The target was a PKD domain-containing protein from an unclassified member of the Bacteroidota, and the sequence used may represent a single domain of it. The site was a largely helical surface of mixed hydrophobic and acidic character, bordered by strands.

Target sequence: MHVTLNSLKMKKFIPVILIVSFLFVESGCKKAIDDALDCSLESILLSVDAQIDSTNQKLVHFEFINNDTEGKFTLDSEIKWDFGDGKTETSTNHKIDHTYAGPGDYDVKATYTLRKGKDSCTGPKEIPVSIH

Starting minibinder: QNHFFLNSEEDRYIIYFIIIIIIPMYLTIKKTIREFKKRAKKRGLKPNKKDLIKVVKKIIKMQLKFIISILLQ

Modelled complex:
């Protein structure tokens, strides 16, 4: 009969655990997941353009581009740039110039912020840049 | 008493906890990928593998933050 008493305690807790698991998935993660989906979908339309200057081969003109014409999210004017050479800078109009010290392959990372009302999300866009 | 576990009844409860948490997390990730692809198709976008991995990473991070928040209460 000792198994019967312990079995009742486990059987009582199993339904509660299942209910908590459903509530966990339904209430807490669902809204956050929806917001993350919208941000991730919008991020496909974001890109970084890098144009090496015609007269200075170590100067790069960067632009952060939003190709979304629907206007559901607003792209913040501030973009945080990591140029891949240990230097970072924040632009205020989606454009920034950077001069590299020497030849190399650099991994540039631009961190954006998208806003929809009071909600916001951030993420990186990465582009390789080769300086000869 | 622990006929199904090597050491203790607590090991059995730990296994049940892992199954009950991991299975819903996996199903949520699978559902989220399906929904992401559906929303992308509606807008004429084709997500690549890198886009899908980014979505999965965000979902796992959110699920872990939620679990940690519950455990610390």
């Amino acid at each position: 009969m000792h198994v019967t008493l312990n079995s009742l305690k486990m059987k009582k807790f199993i339904p509660v655990i299942l209910i908590v698991s459903f509530l966990f998935v339904e209430s807490g993660c669902k809204k956050a997941i929806d917001d993350a989906l919208d941000c991730s979908l919008e991020s496909i339309l974001l890109s970084v353009d890098a144009q090496i200057d015609s007269t200075n081969q170590k100067l790069v003109h960067f632009e952060f581009i939003n190709n979304d014409t629907e206007g559901k999210f607003t792209l913040d004017s501030e973009i945080k740039w990591d140029f891949g050479d240990g230097k970072t800078e924040t632009s205020t109009n989606h454009k920034i110039d950077h001069t590299y010290a020497g030849p190399g392959d650099y991994d540039v990372k631009a961190t954006y912020t998208l806003r929809k009302g009071k909600d916001s999300c951030t993420g990186p866009k990465e582009i390789p840049v080769s300086i000869h | 008493q622990n006929h199904f576990f090597l050491n203790s009844e607590e090991d059995r409860y730990i296994i049940y906890f892992i199954i009950i948490i991991i299975i819903p997390m996996y199903l949520t990730i699978k559902k989220t990928i399906r929904e992401f692809k559906k929303r992308a198709k509606k807008r004429g976008l084709k997500p690549n593998k890198k886009d899908l991995i980014k979505v999965v990473k965000k979902i796992i991070k959110m699920q872990l933050k939620f679990i940690i928040s519950i455990l610390l209460q």

In the 73-residue starting design, Phe36 of the binder's first helix lay against target Leu37, Ser40 and Leu41, while binder Arg39 and Arg43 paired with nearby acidic side chains. A loop and the second helix added mostly hydrophobic contacts. Nothing was measured in the laboratory; all structures and effects on binding were computed. Each mutant was compared with the baseline, the best design up to that point.

## R39K + D51S

The first mutant examined was R39K + D51S, which left predicted binding essentially unaffected. Binder Lys39 kept the arginine's salt bridge to target Asp38, lost the one to Asp34 and added contact with Leu41. On the second helix, Ser51 still touched target Ile44 and gained a backbone hydrogen bond with Ser40. The pose shifted, with gains and losses apparently cancelling, and the starting design remained the baseline.

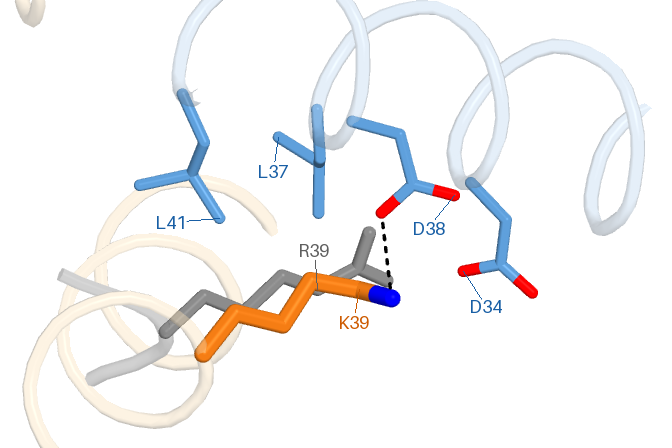
R39K beside target Asp34, Leu37, Asp38 and Leu41, with the old side chain in gray, the new in orange and target residues in blue. The close-ups each come from a single predicted structure, whose polar contacts are dashed; some don't hold up in repeat predictions, and the text doesn't count them.

## K54F + V56K

When K54F + V56K was modelled, it came out ahead of the baseline. Lys54, on the binder's second helix, had sat close to the like charge of target Lys125, whereas phenylalanine rested against target Ser40 and Pro124. Exchanging repulsion for packing was the likely benefit, since binder position 56 made no lasting contact before or after, although the replacements were not separated. Both were carried forward.

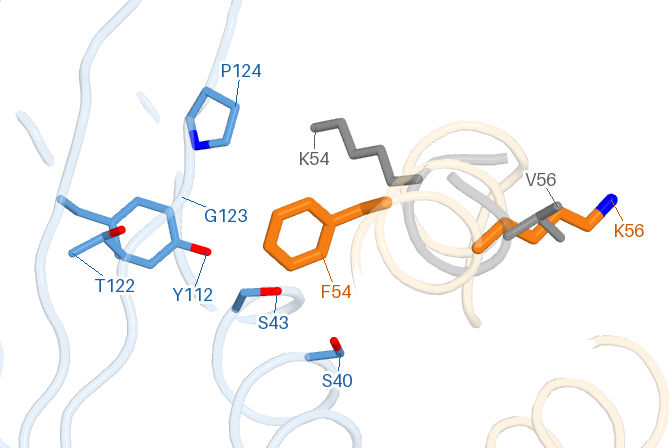
K54F + V56K with target Ser40, Ser43, Tyr112 and Pro124.

## F17E + F36L

After F17E + F36L, predicted binding was greatly reduced. Binder Phe36 had been surrounded by target Leu37, Ser40, Leu41 and Ile44, while binder Phe17 had no stable partner on the target. The mutant could not be placed reliably. Leucine may have been too small for this patch, but the new charge at position 17 could also have contributed.

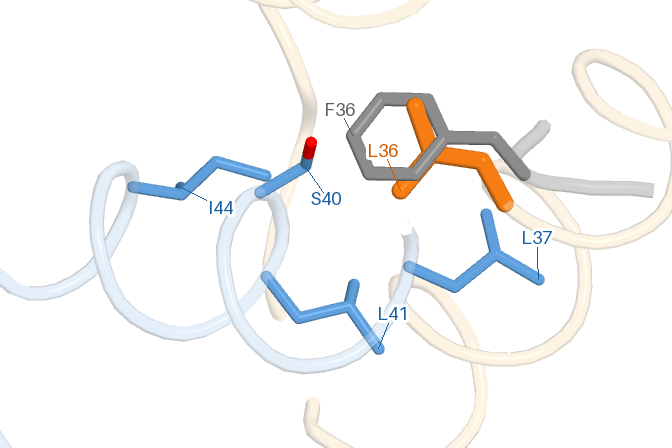
F36L among target Leu37, Ser40, Leu41 and Ile44.

## T28S + I70F

T28S + I70F was examined next, and computed binding was about the same. Binder Thr28 had only grazed target Val25 and Ile33, and serine grazed Ile33 alone. Neither side chain at binder position 70 engaged the target consistently. Both positions appeared peripheral, and neither replacement was kept.

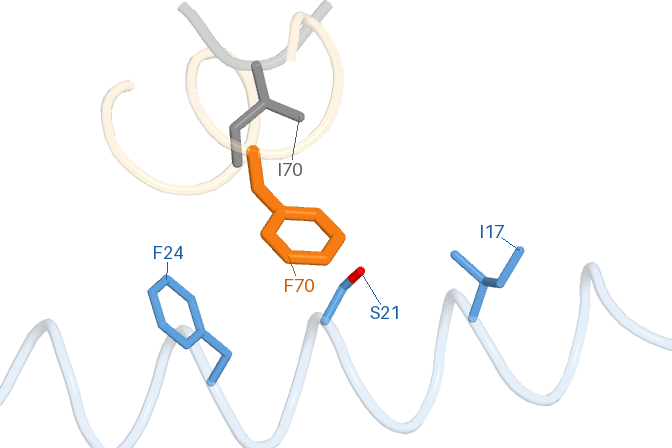
I70F with target Ile17, Ser21 and Phe24.

## F36M + R43K

In the predictions, F36M + R43K fell far behind the baseline. No dependable pose emerged to show what became of binder Phe36's packing or of Arg43's salt bridges to target Glu42 and Glu70. Methionine preserved hydrophobicity and lysine preserved charge, suggesting that the shape of the ring, the reach of the arginine, or both also mattered.

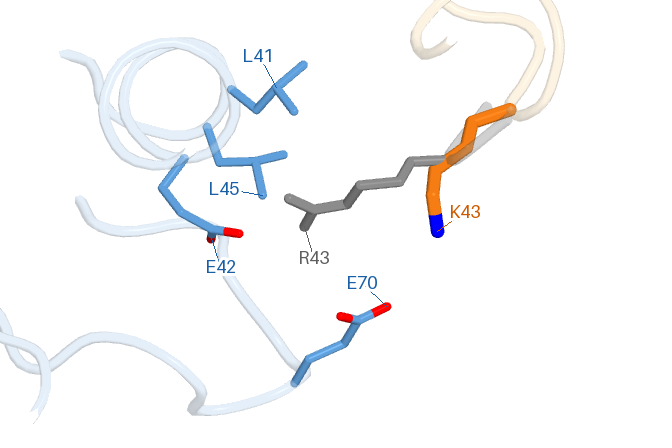
R43K, laid onto the earlier pose, with target Leu41, Glu42, Leu45 and Glu70.

## E35R + F36Y

Binding after E35R + F36Y was predicted to be reduced. Binder Glu35 had leaned on target Leu37; arginine instead paired with target Asp34 but approached the positive Lys30. Binder Tyr36 retained target Leu37, Ser40 and Leu41 but lost Ile44. The pose moved, and contacts elsewhere loosened. Charge repulsion or the difficulty of accommodating a hydroxyl in a hydrophobic patch could have been responsible.

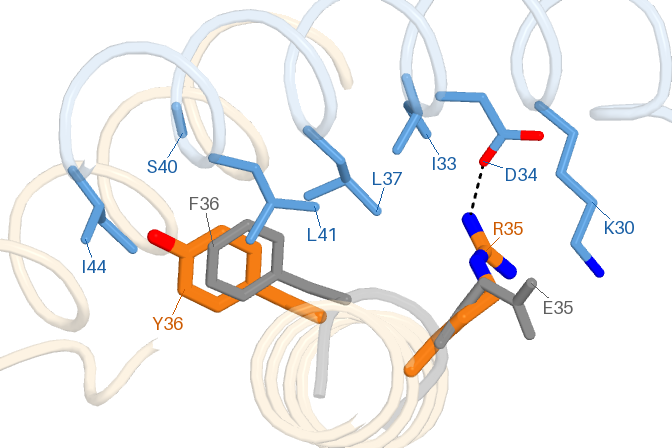
E35R + F36Y with target Lys30, Asp34, Leu37, Leu41 and Ile44.

## F36L + D51A

Here the mutant was F36L + D51A, which sharply diminished predicted binding. Both original binder residues had touched target Ile44, and shortening them together left no credible pose. Because serine had earlier been tolerated at position 51, the loss of the Phe36 ring was the likelier cause.

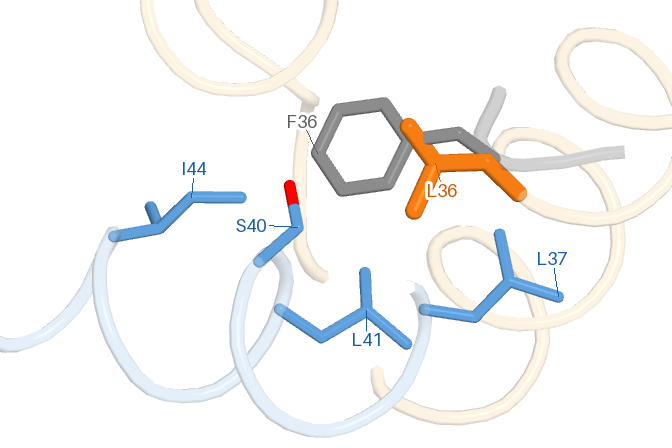
F36L beside target Leu37, Ser40, Leu41 and Ile44.

## F17L + E35W

Once modelled, F17L + E35W ranked far below the baseline. Its placement was uncertain even though binder Phe36 was intact. A bulky tryptophan may not have fitted where Glu35 met target Leu37. Alternatively, Phe17 may have supported the binder's own fold, a role that interface contacts would not reveal.

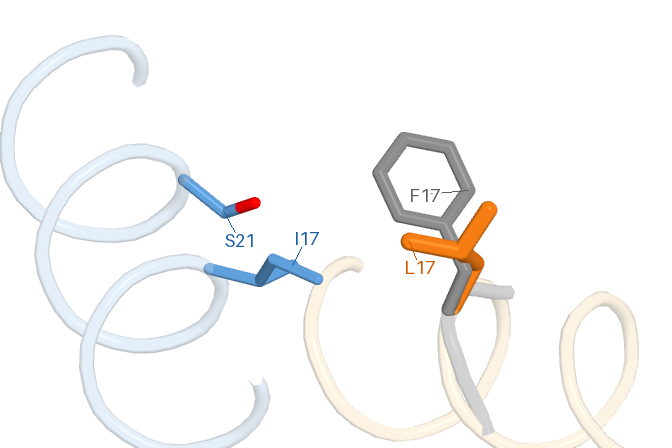
F17L, laid onto the earlier pose, with target Ile17 and Ser21.

## E35Q + F36L

Following E35Q + F36L, computed binding was much weaker. These neighbouring binder residues had both contacted target Leu37, and the mutant had no well-defined position on the target. Glutamine is close to glutamate in size, so suspicion again fell on F36L, which had now fared poorly alongside three different replacements.

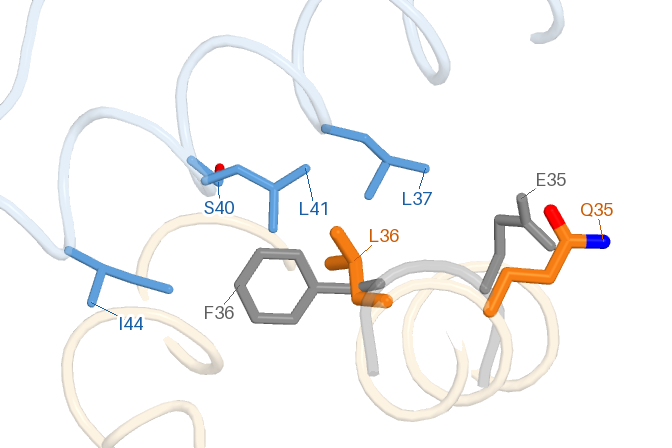
E35Q + F36L, laid onto the earlier pose, with target Leu37, Ser40, Leu41 and Ile44.

## F36M + M62W

The next mutant, F36M + M62W, greatly diminished predicted binding. Met62, on the binder's second helix, had covered target Ala32, Ile33 and Ala36, where a rigid tryptophan might have caused crowding. Without a trustworthy pose this could not be checked, and the removal of binder Phe36 offered an equally plausible explanation.

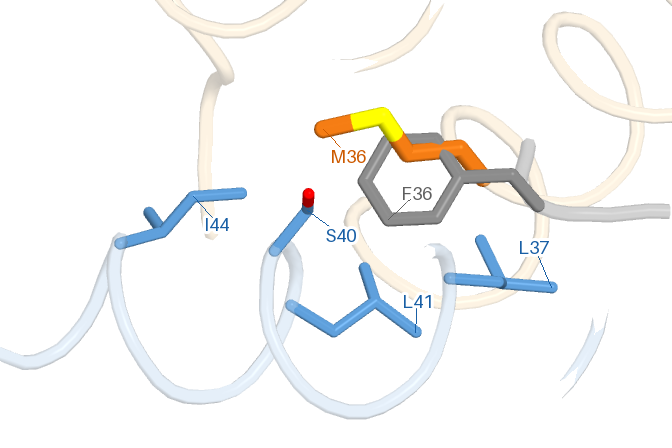
F36M among target Leu37, Ser40, Leu41 and Ile44.

## V55H + K58L

When V55H + K58L was modelled, it moved ahead of the baseline. Both original residues, on the binder's second helix, had only brushed the target. His55 now packed against target Leu37 and Ser40 and hydrogen-bonded to the serine, while Leu58 met target Ala36 and Cys39, small side chains suited to a nonpolar partner. Binder Phe54 also gained target Cys39 and Ser43. This closer fit presumably outweighed some contacts lost by the first helix, and both replacements joined the baseline.

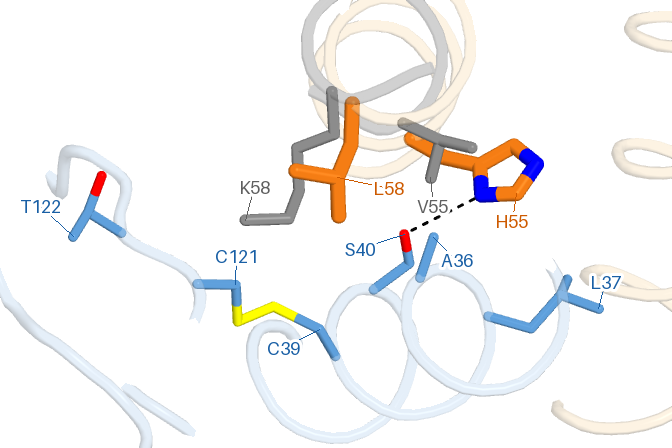
V55H + K58L with target Ala36, Leu37, Cys39 and Ser40.

## E35I + D51N

After E35I + D51N, predicted binding was essentially unchanged. Binder Ile35 touched target Leu37 as glutamate had. Binder Asn51 stayed against target Ile44 but gave up the salt bridge that Asp51 now made with target Lys125. Neither negative charge therefore seemed essential, and the baseline was retained.

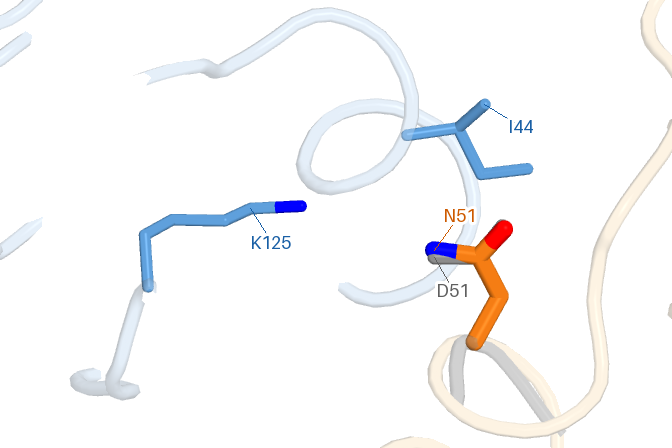
D51N with target Ile44 and Lys125.

## D51I + F54W

D51I + F54W was then examined, and modelled binding was severely diminished. Binder Trp54 touched the same target residues as phenylalanine, and Ile51 kept target Ile44 without the bridge to Lys125. Binder Leu58 also parted from target Cys39. The contacts did not explain so large a drop, particularly as the preceding mutant had lost the same bridge without evident cost.

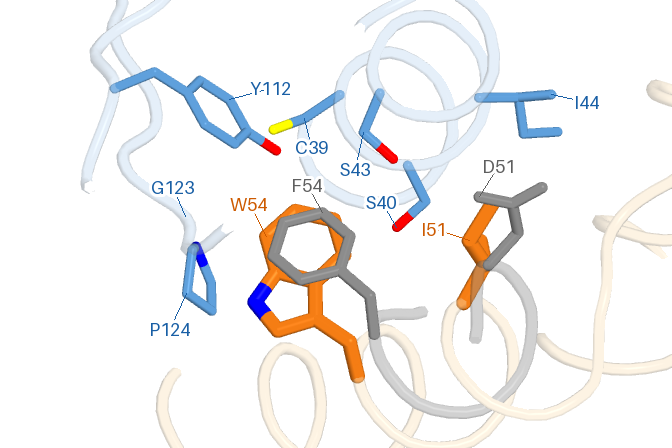
D51I + F54W with target Cys39, Ser40, Ser43, Ile44 and Pro124.

## T32W + R39W

In the calculations, T32W + R39W came out far behind the baseline. Binder Thr32 had lightly touched target Ile33 and Leu37, and binder Arg39 had bridged target Asp34 and Asp38 while resting on Leu41. No reliable complex was obtained. Two large rings may have crowded this face of the first helix while depriving the aspartates of their positive partner.

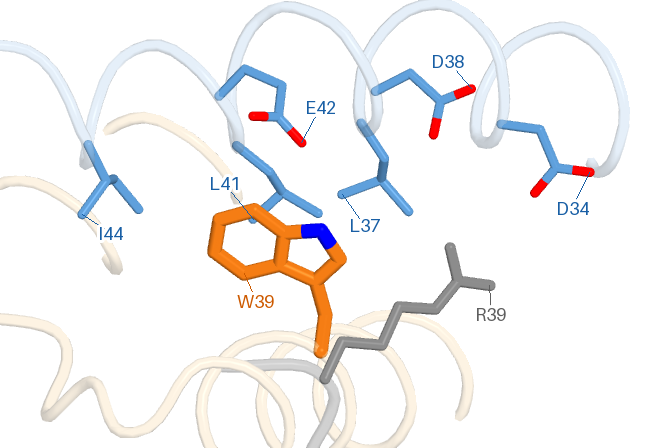
R39W with target Asp34, Leu37, Asp38 and Leu41.

## D51E + F54N

Binding after D51E + F54N was computed to be about the same. Binder Glu51 preserved both the packing with target Ile44 and the bridge to Lys125. Binder Asn54 kept only target Pro124 from the ring's broader footprint. An aromatic residue was thus apparently dispensable here, hinting that the earlier gain owed something to removing the lysine's charge. Neither replacement was adopted.

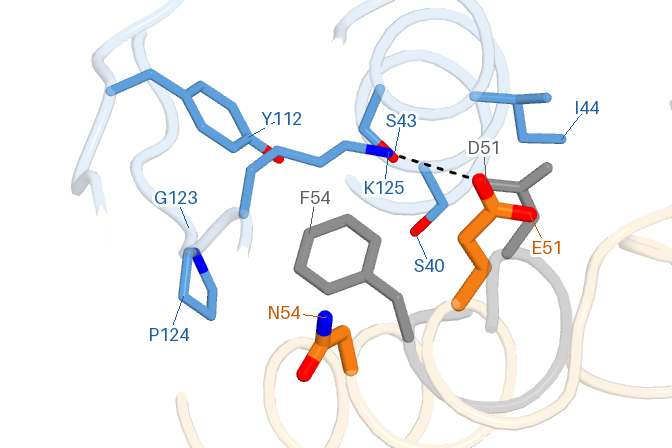
D51E + F54N with target Ser40, Ile44, Pro124 and Lys125.

## T28I + F54Y

With T28I + F54Y, predicted binding was enhanced. Binder Ile28, like threonine, merely skimmed target Ile33. Binder Tyr54 gave up target Cys39 and Pro124, kept Ser40, Ser43 and Gly123, and formed hydrogen bonds to target Tyr112 and the backbone of Thr122. A hydroxyl finding polar partners on the strands probably explained the gain, although F54Y was not tested alone. Both replacements were carried forward.

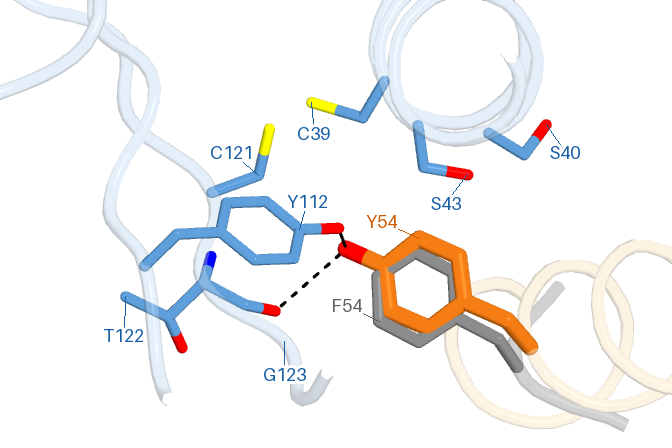
F54Y with target Ser40, Ser43, Tyr112, Thr122 and Gly123.

## M25Y + L58Y

When M25Y + L58Y was modelled, it trailed the baseline. Binder position 25 gained only a glancing contact with target Val25. Binder Leu58 had lain against target Cys39 and Ser40; tyrosine contacted Ala36 and Cys39 and hydrogen-bonded to the target's Thr122 backbone. The pose shifted, binder Tyr54 lost its own bond to that backbone, and binder Asp51 lost its bridge to target Lys125. The two tyrosines may have competed for one site.

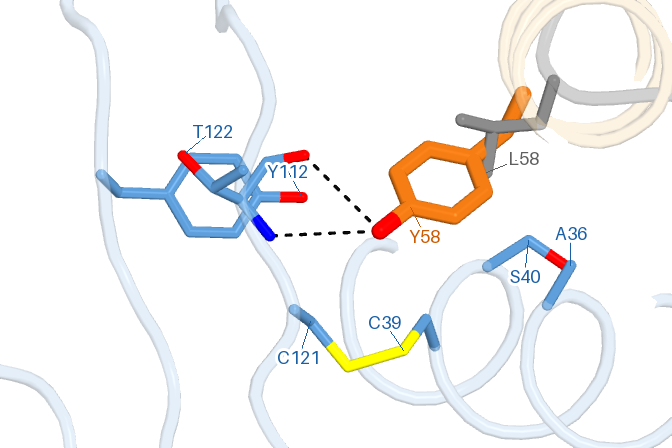
L58Y with target Ala36, Cys39, Ser40, Tyr112 and Thr122.

## The resulting design

The best design was the T28I + F54Y mutant, which differed from the start by T28I + F54Y + V55H + V56K + K58L. It was predicted to bind far better than the starting design, with a confidently modelled interface.

Final sequence: QNHFFLNSEEDRYIIYFIIIIIIPMYLIIKKTIREFKKRAKKRGLKPNKKDLIYHKKLIIKMQLKFIISILLQ

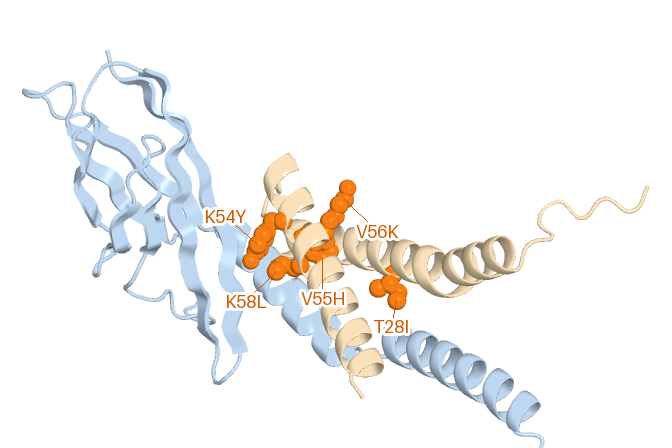
The final complex, with the target in pale blue, the binder in pale orange and side chains that differ from the start as orange spheres.

On the binder's first helix, the predictions favored phenylalanine at position 36, against target Ser40, Leu41 and Ile44. Every mutant that replaced it fared worse, although each carried a second replacement. Binder Arg39 and Arg43 supplied positive partners for target Asp34 and Glu42, with lysine tolerated at 39. The binder's loop residues Leu45 and Pro47 covered target Ile44, but were never varied.

On the second helix, the favored combination was a tyrosine at 54 reaching target Tyr112 and Thr122, a histidine at 55 hydrogen-bonding to target Ser40, and a leucine at 58 beside target Cys39. Binder Met62 and Phe66 extended the hydrophobic contact, and position 51 accepted acidic or small polar residues.

The predictions argued against placing a positive charge beside target Lys125 or a second tyrosine at binder position 58. Mutants that replaced binder Phe17, made position 51 nonpolar or introduced tryptophan all ranked far lower, though none isolated the cause. Overall, the models favored preserving the central hydrophobic packing and surrounding it with side chains of fitting size whose polar groups found partners.